# Reading a nanobody interface, substitution by substitution

The target is an archaeal protein of the DUF424 family, possibly just one domain of it.

Target sequence: MISVQFHENVVSLCDSELIGKTFEEGKHFLVVSEIFYRGEEMNKKKVIEVLKNAISINLVGKKTIAIALEEGFIQKKDIIHIQGVPHVQIYAF

Starting nanobody, numbered sequentially along the chain: QVQLQESGGGSVQAGGSLKLSCAASGRTFRYLSVGWFRQAPGQDREFVATITGDGFTRYADSVKGRFTISRDNAKNTGYLQMNSLKPEDTAVYYCAASYGNGSGYPSDYQYWGQGTQVTVSS

The two are predicted to dock like this:
Amino acid sequence: MISVQFHENVVSLCDSELIGKTFEEGKHFLVVSEIFYRGEEMNKKKVIEVLKNAISINLVGKKTIAIALEEGFIQKKDIIHIQGVPHVQIYAF
Amino acid sequence: QVQLQESGGGSVQAGGSLKLSCAASGRTFRYLSVGWFRQAPGQDREFVATITGDGFTRYADSVKGRFTISRDNAKNTGYLQMNSLKPEDTAVYYCAASYGNGSGYPSDYQYWGQGTQVTVSS
């Protein structure tokens, strides 16, 4: 499942199983913070609906990013990997 | 949007302590990771420490055990307690903020303060 949280101007979408974990590689570290990422559990259909209406997004995880990539919301160049975990940040403000 | 303002810099003798503050404007502070970076003349900005909204912390090896990052979400303020200061800690210290996760890379931070000078003399 994918956890979705709305933060004023940013929507976070995260593979639910990653919440609470920390990943480090070089000077990148991805802390999958509960306070930022834990929200409503959504299926693929609902996630697509959320992404259609989002302006700024913060994405974590293979399931989440596969949906966003497949549906054309992000490009491969937007993705960084930290210990094999894909992460995307796109902010429009 | 978020504005960041550092304070607490200054001059101190080696072995001394300083506490830096980073006051944030806006309503989203608790969801932001706070990072501290420093820059000596002629050098790139160097990661010092970061703290997430949940309170998870990471430190550069060069400051681990001497510096403590903290935050007070009720006051929209981050802190960097710097103990056992050395001349090599002399730099302009910058507060930065990012949504969600912490990072050791300046490019991952969307908001930056103006910097505060820390000078440590022998």

Every structure and change in binding described here is a computational prediction, with no experiment behind it.

The nanobody meets a surface of strands and a short helical stretch. CDR1 lies against target H7, E8, I35 and F36. CDR2 covers target F29 and V31 and forms a salt bridge with E24. CDR3 stretches from target K27 and H28 to a largely aromatic patch of V10, F36, Y91 and F93.

Each design is made from, and compared with, the best so far, called the template.

## 1. Y99→F

Y99, in CDR3, rests against target V10, F36, Y91 and F93. Changing it to phenylalanine yields a binder predicted to be about equivalent to the template, which stays as it is. The ring keeps the same neighbors, although binder Y31 loses touch with target F36. The hydroxyl seems dispensable.

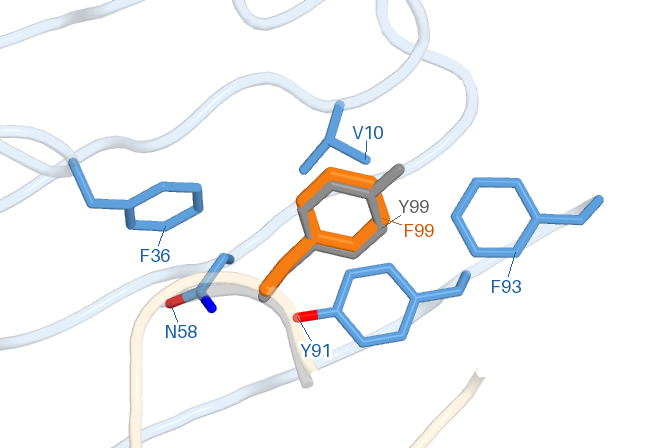
Y99→F beside target V10, F36, N58, Y91 and F93, with the old side chain gray, the new one orange and target residues blue. The close-ups each come from a single predicted structure, whose polar contacts are dashed; only those that persist from model to model count as bonds in the text.

## 2. T28→R and D54→H

T28, in CDR1, touches target E8. D54, in CDR2, contacts target S33 and I35, hydrogen bonding to S33 and the backbone of E34. Predicted binding after both substitutions is far weaker. The model cannot place this binder reliably, so neither substitution can be singled out.

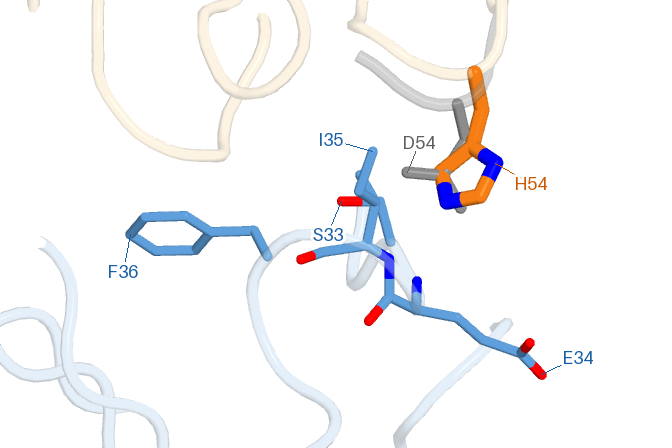
D54→H with target S33, E34, I35 and F36.

## 3. Y99→I

Isoleucine replaces the ring lying against target V10, F36, Y91 and F93. Modelled binding holds steady, and the template keeps its tyrosine. I99 loses F93 but forms a backbone hydrogen bond to Y91, while binder N101 gains one to target Y37. A sizable aliphatic group can apparently stand in for the ring.

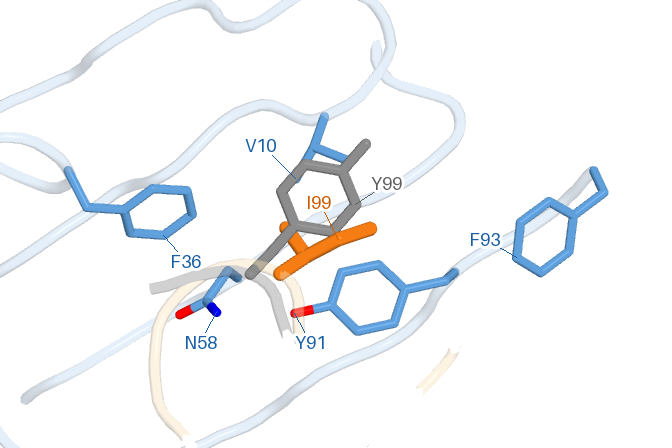
Y99→I with target V10, F36, N58, Y91 and F93.

## 4. T52→I

T52, in CDR2, leans on target V31. Isoleucine here yields a tighter predicted binder, which becomes the template.

I52 reaches target F29 as well as V31. Binder F56 also picks up F29, and binder N101 hydrogen bonds to target Y37. Extra hydrocarbon on these nonpolar strand residues probably outweighs binder D54 losing its hydrogen bonds to target S33 and E34.

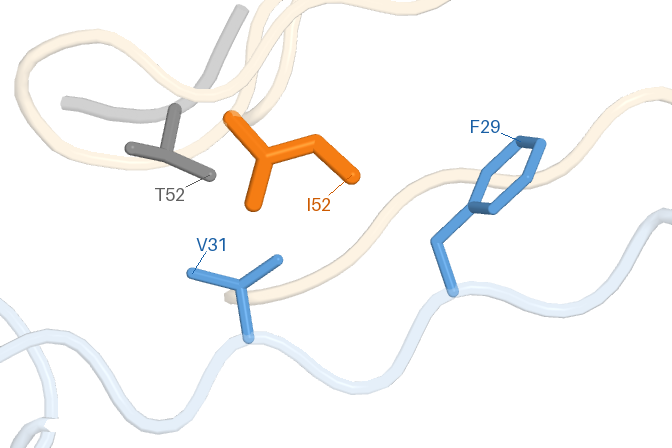
T52→I with target F29 and V31.

## 5. D108→S

D108, in CDR3, only grazes target H28. Computed binding after the change to serine is stronger, and S108 joins I52 in the template. The serine has no lasting contact with the target, but binder Y111 now meets target F93. The benefit may be indirect, through how the loop settles without the charge.

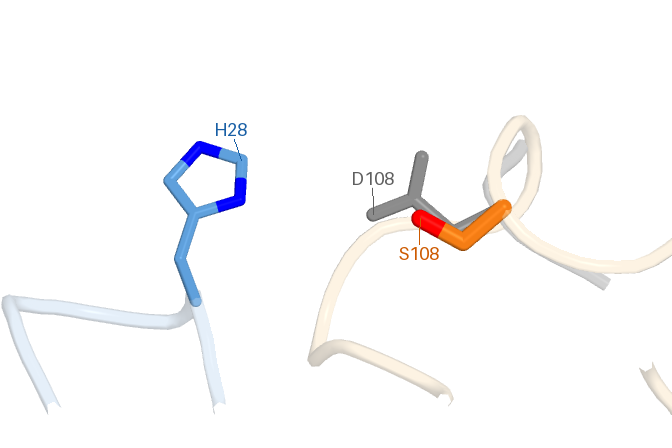
D108→S with target H28.

## 6. I52→R and Y105→W

I52 covers target F29 and V31, while Y105, in CDR3, lies along target K27 and H28. With both replaced, predicted binding deteriorates sharply, and no trustworthy arrangement of the complex emerges. A charged arginine seems ill suited to a nonpolar patch, but this design alone cannot divide the blame.

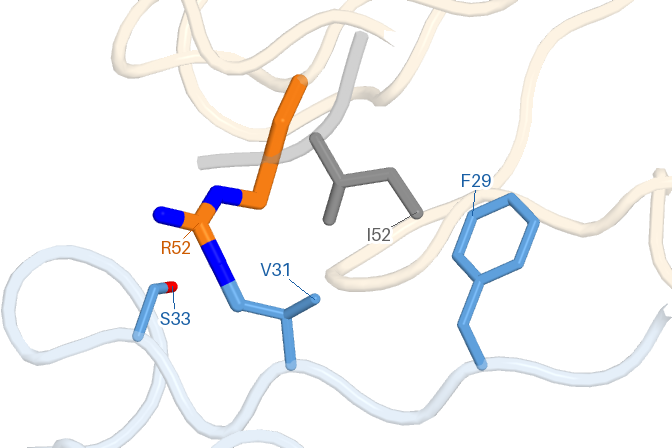
I52→R with target F29, V31 and S33.

## 7. Y105→W

Now only the tyrosine beside target K27 and H28 changes. This yields a looser predicted binder than the template. Tryptophan keeps the same partners, so the contacts do not explain the loss. The drop is smaller than in design 6, suggesting that R52 added harm of its own.

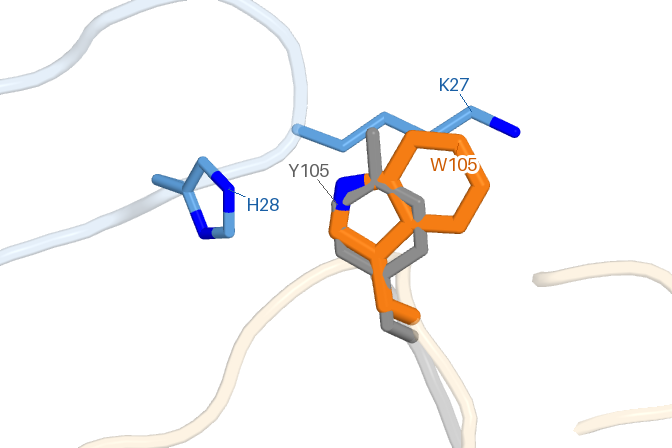
Y105→W with target K27 and H28.

## 8. Y31→Q and S103→D

Y31, in CDR1, sits against target H7, I35 and F36, while S103, in CDR3, skims target K27, H28 and F29. Modelled binding after the pair is weaker.

D103 presses closer to its neighbors and hydrogen bonds to H28, and binder F56 gains target E24, but Q31 retains only H7. Uncovering the hydrophobic I35 and F36 may cost more than the new contacts return, though neither substitution is tested alone.

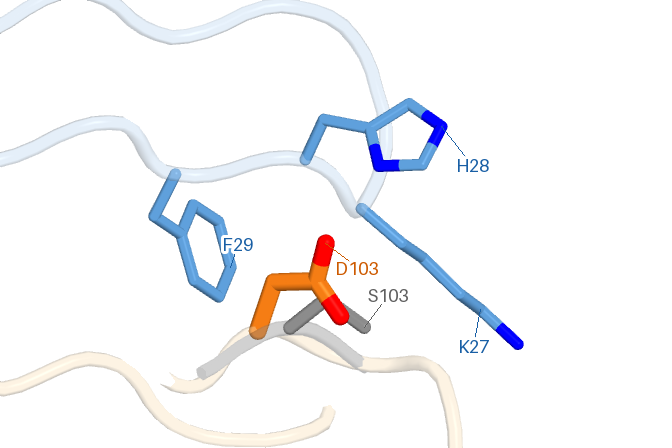
S103→D with target K27, H28 and F29.

## 9. Y111→P

Y111, at the end of CDR3, touches target F93. With proline, computed binding falls far below the template's.

P111 has no stable target contact, and the wider interface shifts. Binder I52 and F56 lose target F29, and binder R30 loses target I35. New contacts, including hydrogen bonds to target N58 and H87, do not compensate. Proline probably distorts the base of the loop as well as removing a useful ring.

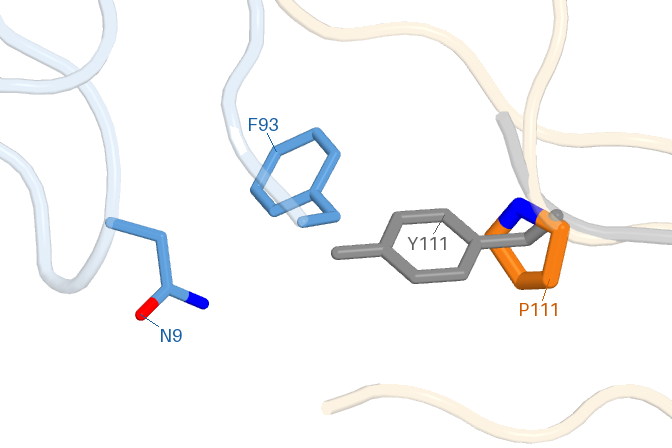
Y111→P with target N9 and F93.

## 10. G100→Q

G100, in CDR3, makes glancing contact with target F36 and N58. Glutamine yields a much looser predicted binder. Q100 meets target F36 and Y37 and hydrogen bonds to S33 and the V31 backbone, so the contacts alone would suggest a gain. The loop may need glycine's small size or backbone freedom.

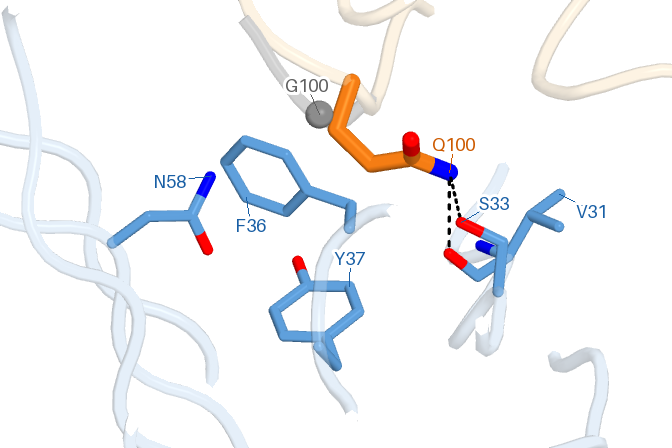
G100→Q with target V31, S33, F36, Y37 and N58.

## 11. R30→N

R30, in CDR1, lies against target I35. Predicted binding after the change to asparagine is weaker. N30 scarcely reaches I35, suggesting that arginine's long carbon chain provides useful cover for this hydrophobic residue.

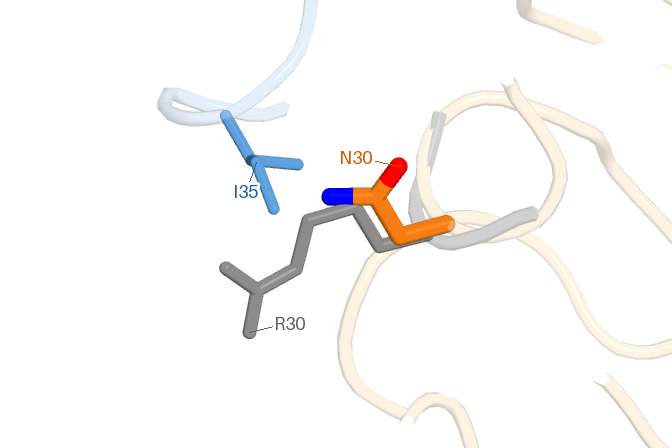
R30→N with target I35.

## 12. R58→D

R58, in CDR2, forms the salt bridge with target E24 and touches F29. With aspartate, modelled binding deteriorates greatly. D58 still meets F29 but puts a negative charge next to E24, and binder N101 loses contact with target V31. Turning attraction into repulsion is the likely cause.

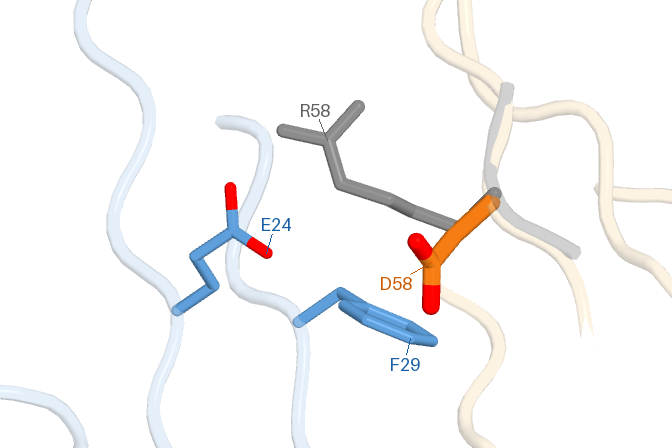
R58→D with target E24 and F29.

## 13. G102→P

G102, in CDR3, brushes target F29. Proline yields a looser binder in the prediction. P102 lightly touches target F29 and Q89, while binder N101 gains F29 and a backbone hydrogen bond to Q89. However, binder Y105 loses target H28 and binder Y111 loses target F93, so stiffening this spot may displace the rest of the loop.

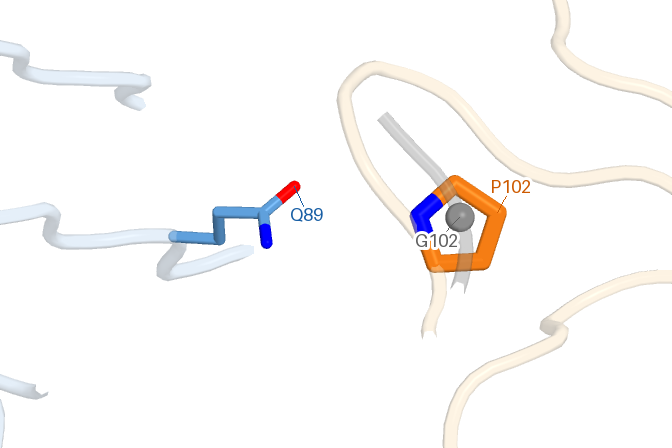
G102→P with target Q89.

## 14. Y99→T

In the current template, Y99 contacts target V10, F36 and F93, and its backbone hydrogen bonds to Y91. Computed binding after the change to threonine is far weaker.

T99 keeps everything but F93, which binder Y111 also loses. Isoleucine gave up F93 in an earlier template without penalty, so threonine's smaller, more polar side chain is the likelier problem.

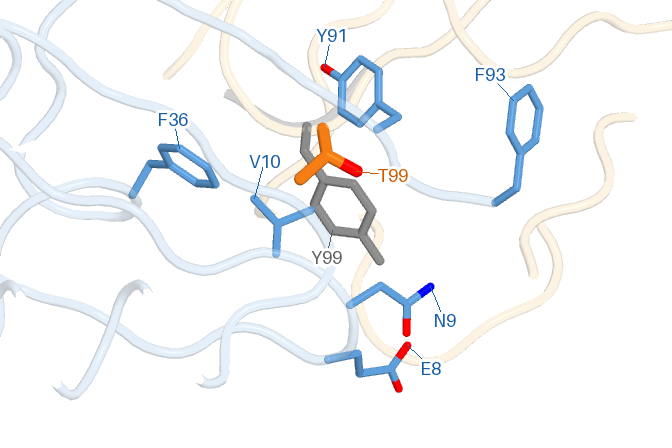
Y99→T with target E8, N9, V10, F36, Y91 and F93.

## 15. G53→T and G102→V

G53, in CDR2, and G102, in CDR3, lightly touch target S33 and F29, respectively. With both replaced, predicted binding drops steeply.

T53 hydrogen bonds to S33 and V102 remains marginal, while binder R30 loses target I35 and binder Y99 loses target F93. Branched side chains may strain turns that glycine accommodates easily, though either substitution could be responsible.

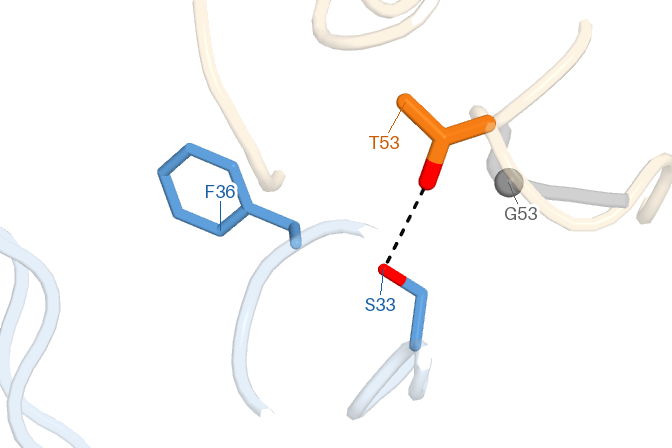
G53→T with target S33 and F36.

## 16. R58→K and Y99→W

R58 pairs with target E24 and touches F29, while Y99 occupies the patch around target V10, F36 and F93. Together, the substitutions yield a tighter predicted binder, and both enter the template.

K58 preserves the salt bridge and the F29 contact. W99 keeps tyrosine's contacts and also lies against target H7 and Y91, while binder F56 gains target E24. The larger ring plausibly fills the patch better, but its share cannot be separated from lysine's.

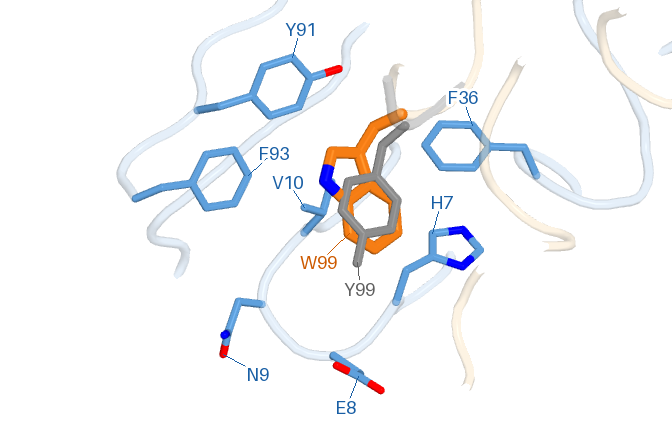
Y99→W with target H7, E8, N9, V10, F36, Y91 and F93.

## 17. S103→G and G104→N

In CDR3, S103 skims target K27, H28 and F29, and G104 makes a backbone-to-backbone hydrogen bond with K27. Modelled binding after these substitutions is weaker.

G103 only grazes F29, and N104 still bonds to the K27 backbone. Binder N101 loses its hydrogen bond to target Y37, hinting that moving the glycine changes how the loop sits.

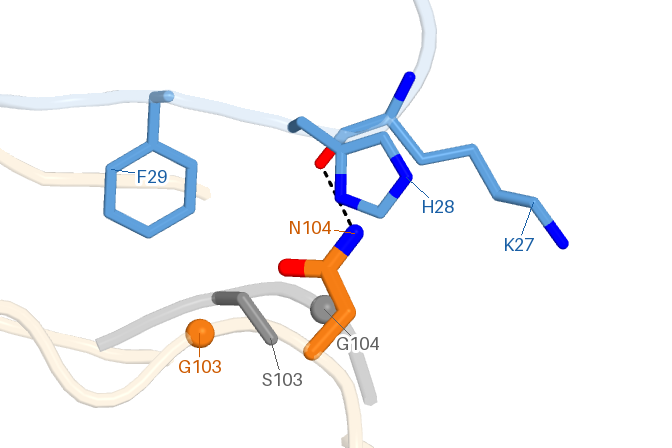
S103→G and G104→N with target K27, H28 and F29.

## 18. T28→Q and F56→Y

T28 touches target E8, and F56, in CDR2, spreads over target T22, E24, F29 and V31. With both changed, predicted binding deteriorates.

Q28 keeps E8, and Y56 adds a hydrogen bond to E24. Meanwhile, binder R30 loses target I35 and binder W99 loses target H7. Those losses may outweigh the new bond, but cannot be assigned to either substitution.

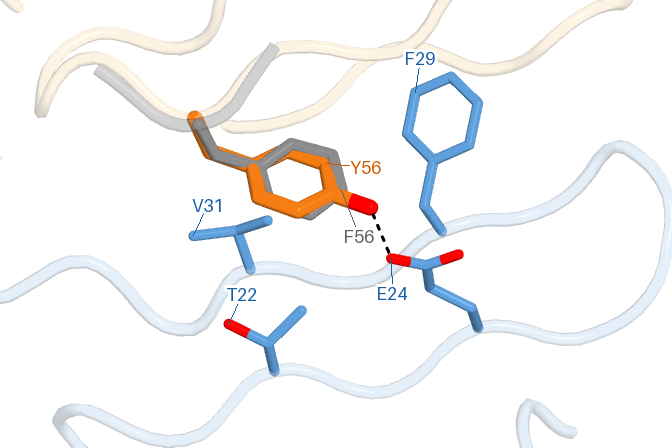
F56→Y with target T22, E24, F29 and V31.

## The resulting nanobody

Design 16 is the best overall, carrying T52→I, R58→K, Y99→W and D108→S. It is predicted to bind far better than the starting nanobody, with a confidently modelled interface.

Final sequence: QVQLQESGGGSVQAGGSLKLSCAASGRTFRYLSVGWFRQAPGQDREFVATIIGDGFTKYADSVKGRFTISRDNAKNTGYLQMNSLKPEDTAVYYCAASWGNGSGYPSSYQYWGQGTQVTVSS

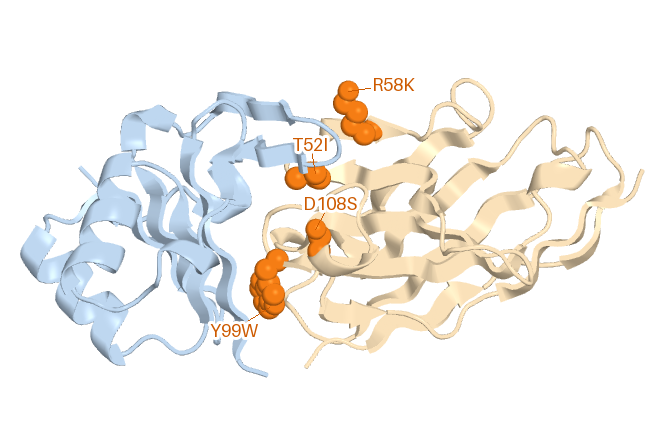
The final complex, with the target pale blue, the binder pale orange and side chains that differ from the start as orange spheres.

## What this target wants

The predictions favor hydrophobic cover in two main places. Target F29 and V31 suit isoleucine at binder position 52, with F56 alongside. The patch around target V10, F36, Y91 and F93 suits a large nonpolar side chain at binder 99. Tyrosine, phenylalanine and isoleucine perform similarly there, and tryptophan features in the best design, paired with K58.

They also favor a positive charge at binder 58, facing target E24, and serine over aspartate at 108. Binder R30 and Y31 appear worth keeping against target I35, as do Y105 beside target K27 and H28, and Y111 at the base of CDR3.

The modelled results argue against aspartate at binder 58, threonine at 99, proline at 102 or 111, and probably arginine at 52. Every design that replaces a glycine at 53, 100, 102 or 104 fares worse, though some carry a second substitution. Against this target, the predictions favor preserving loop shape and nonpolar contact over adding hydrogen bonds at their expense.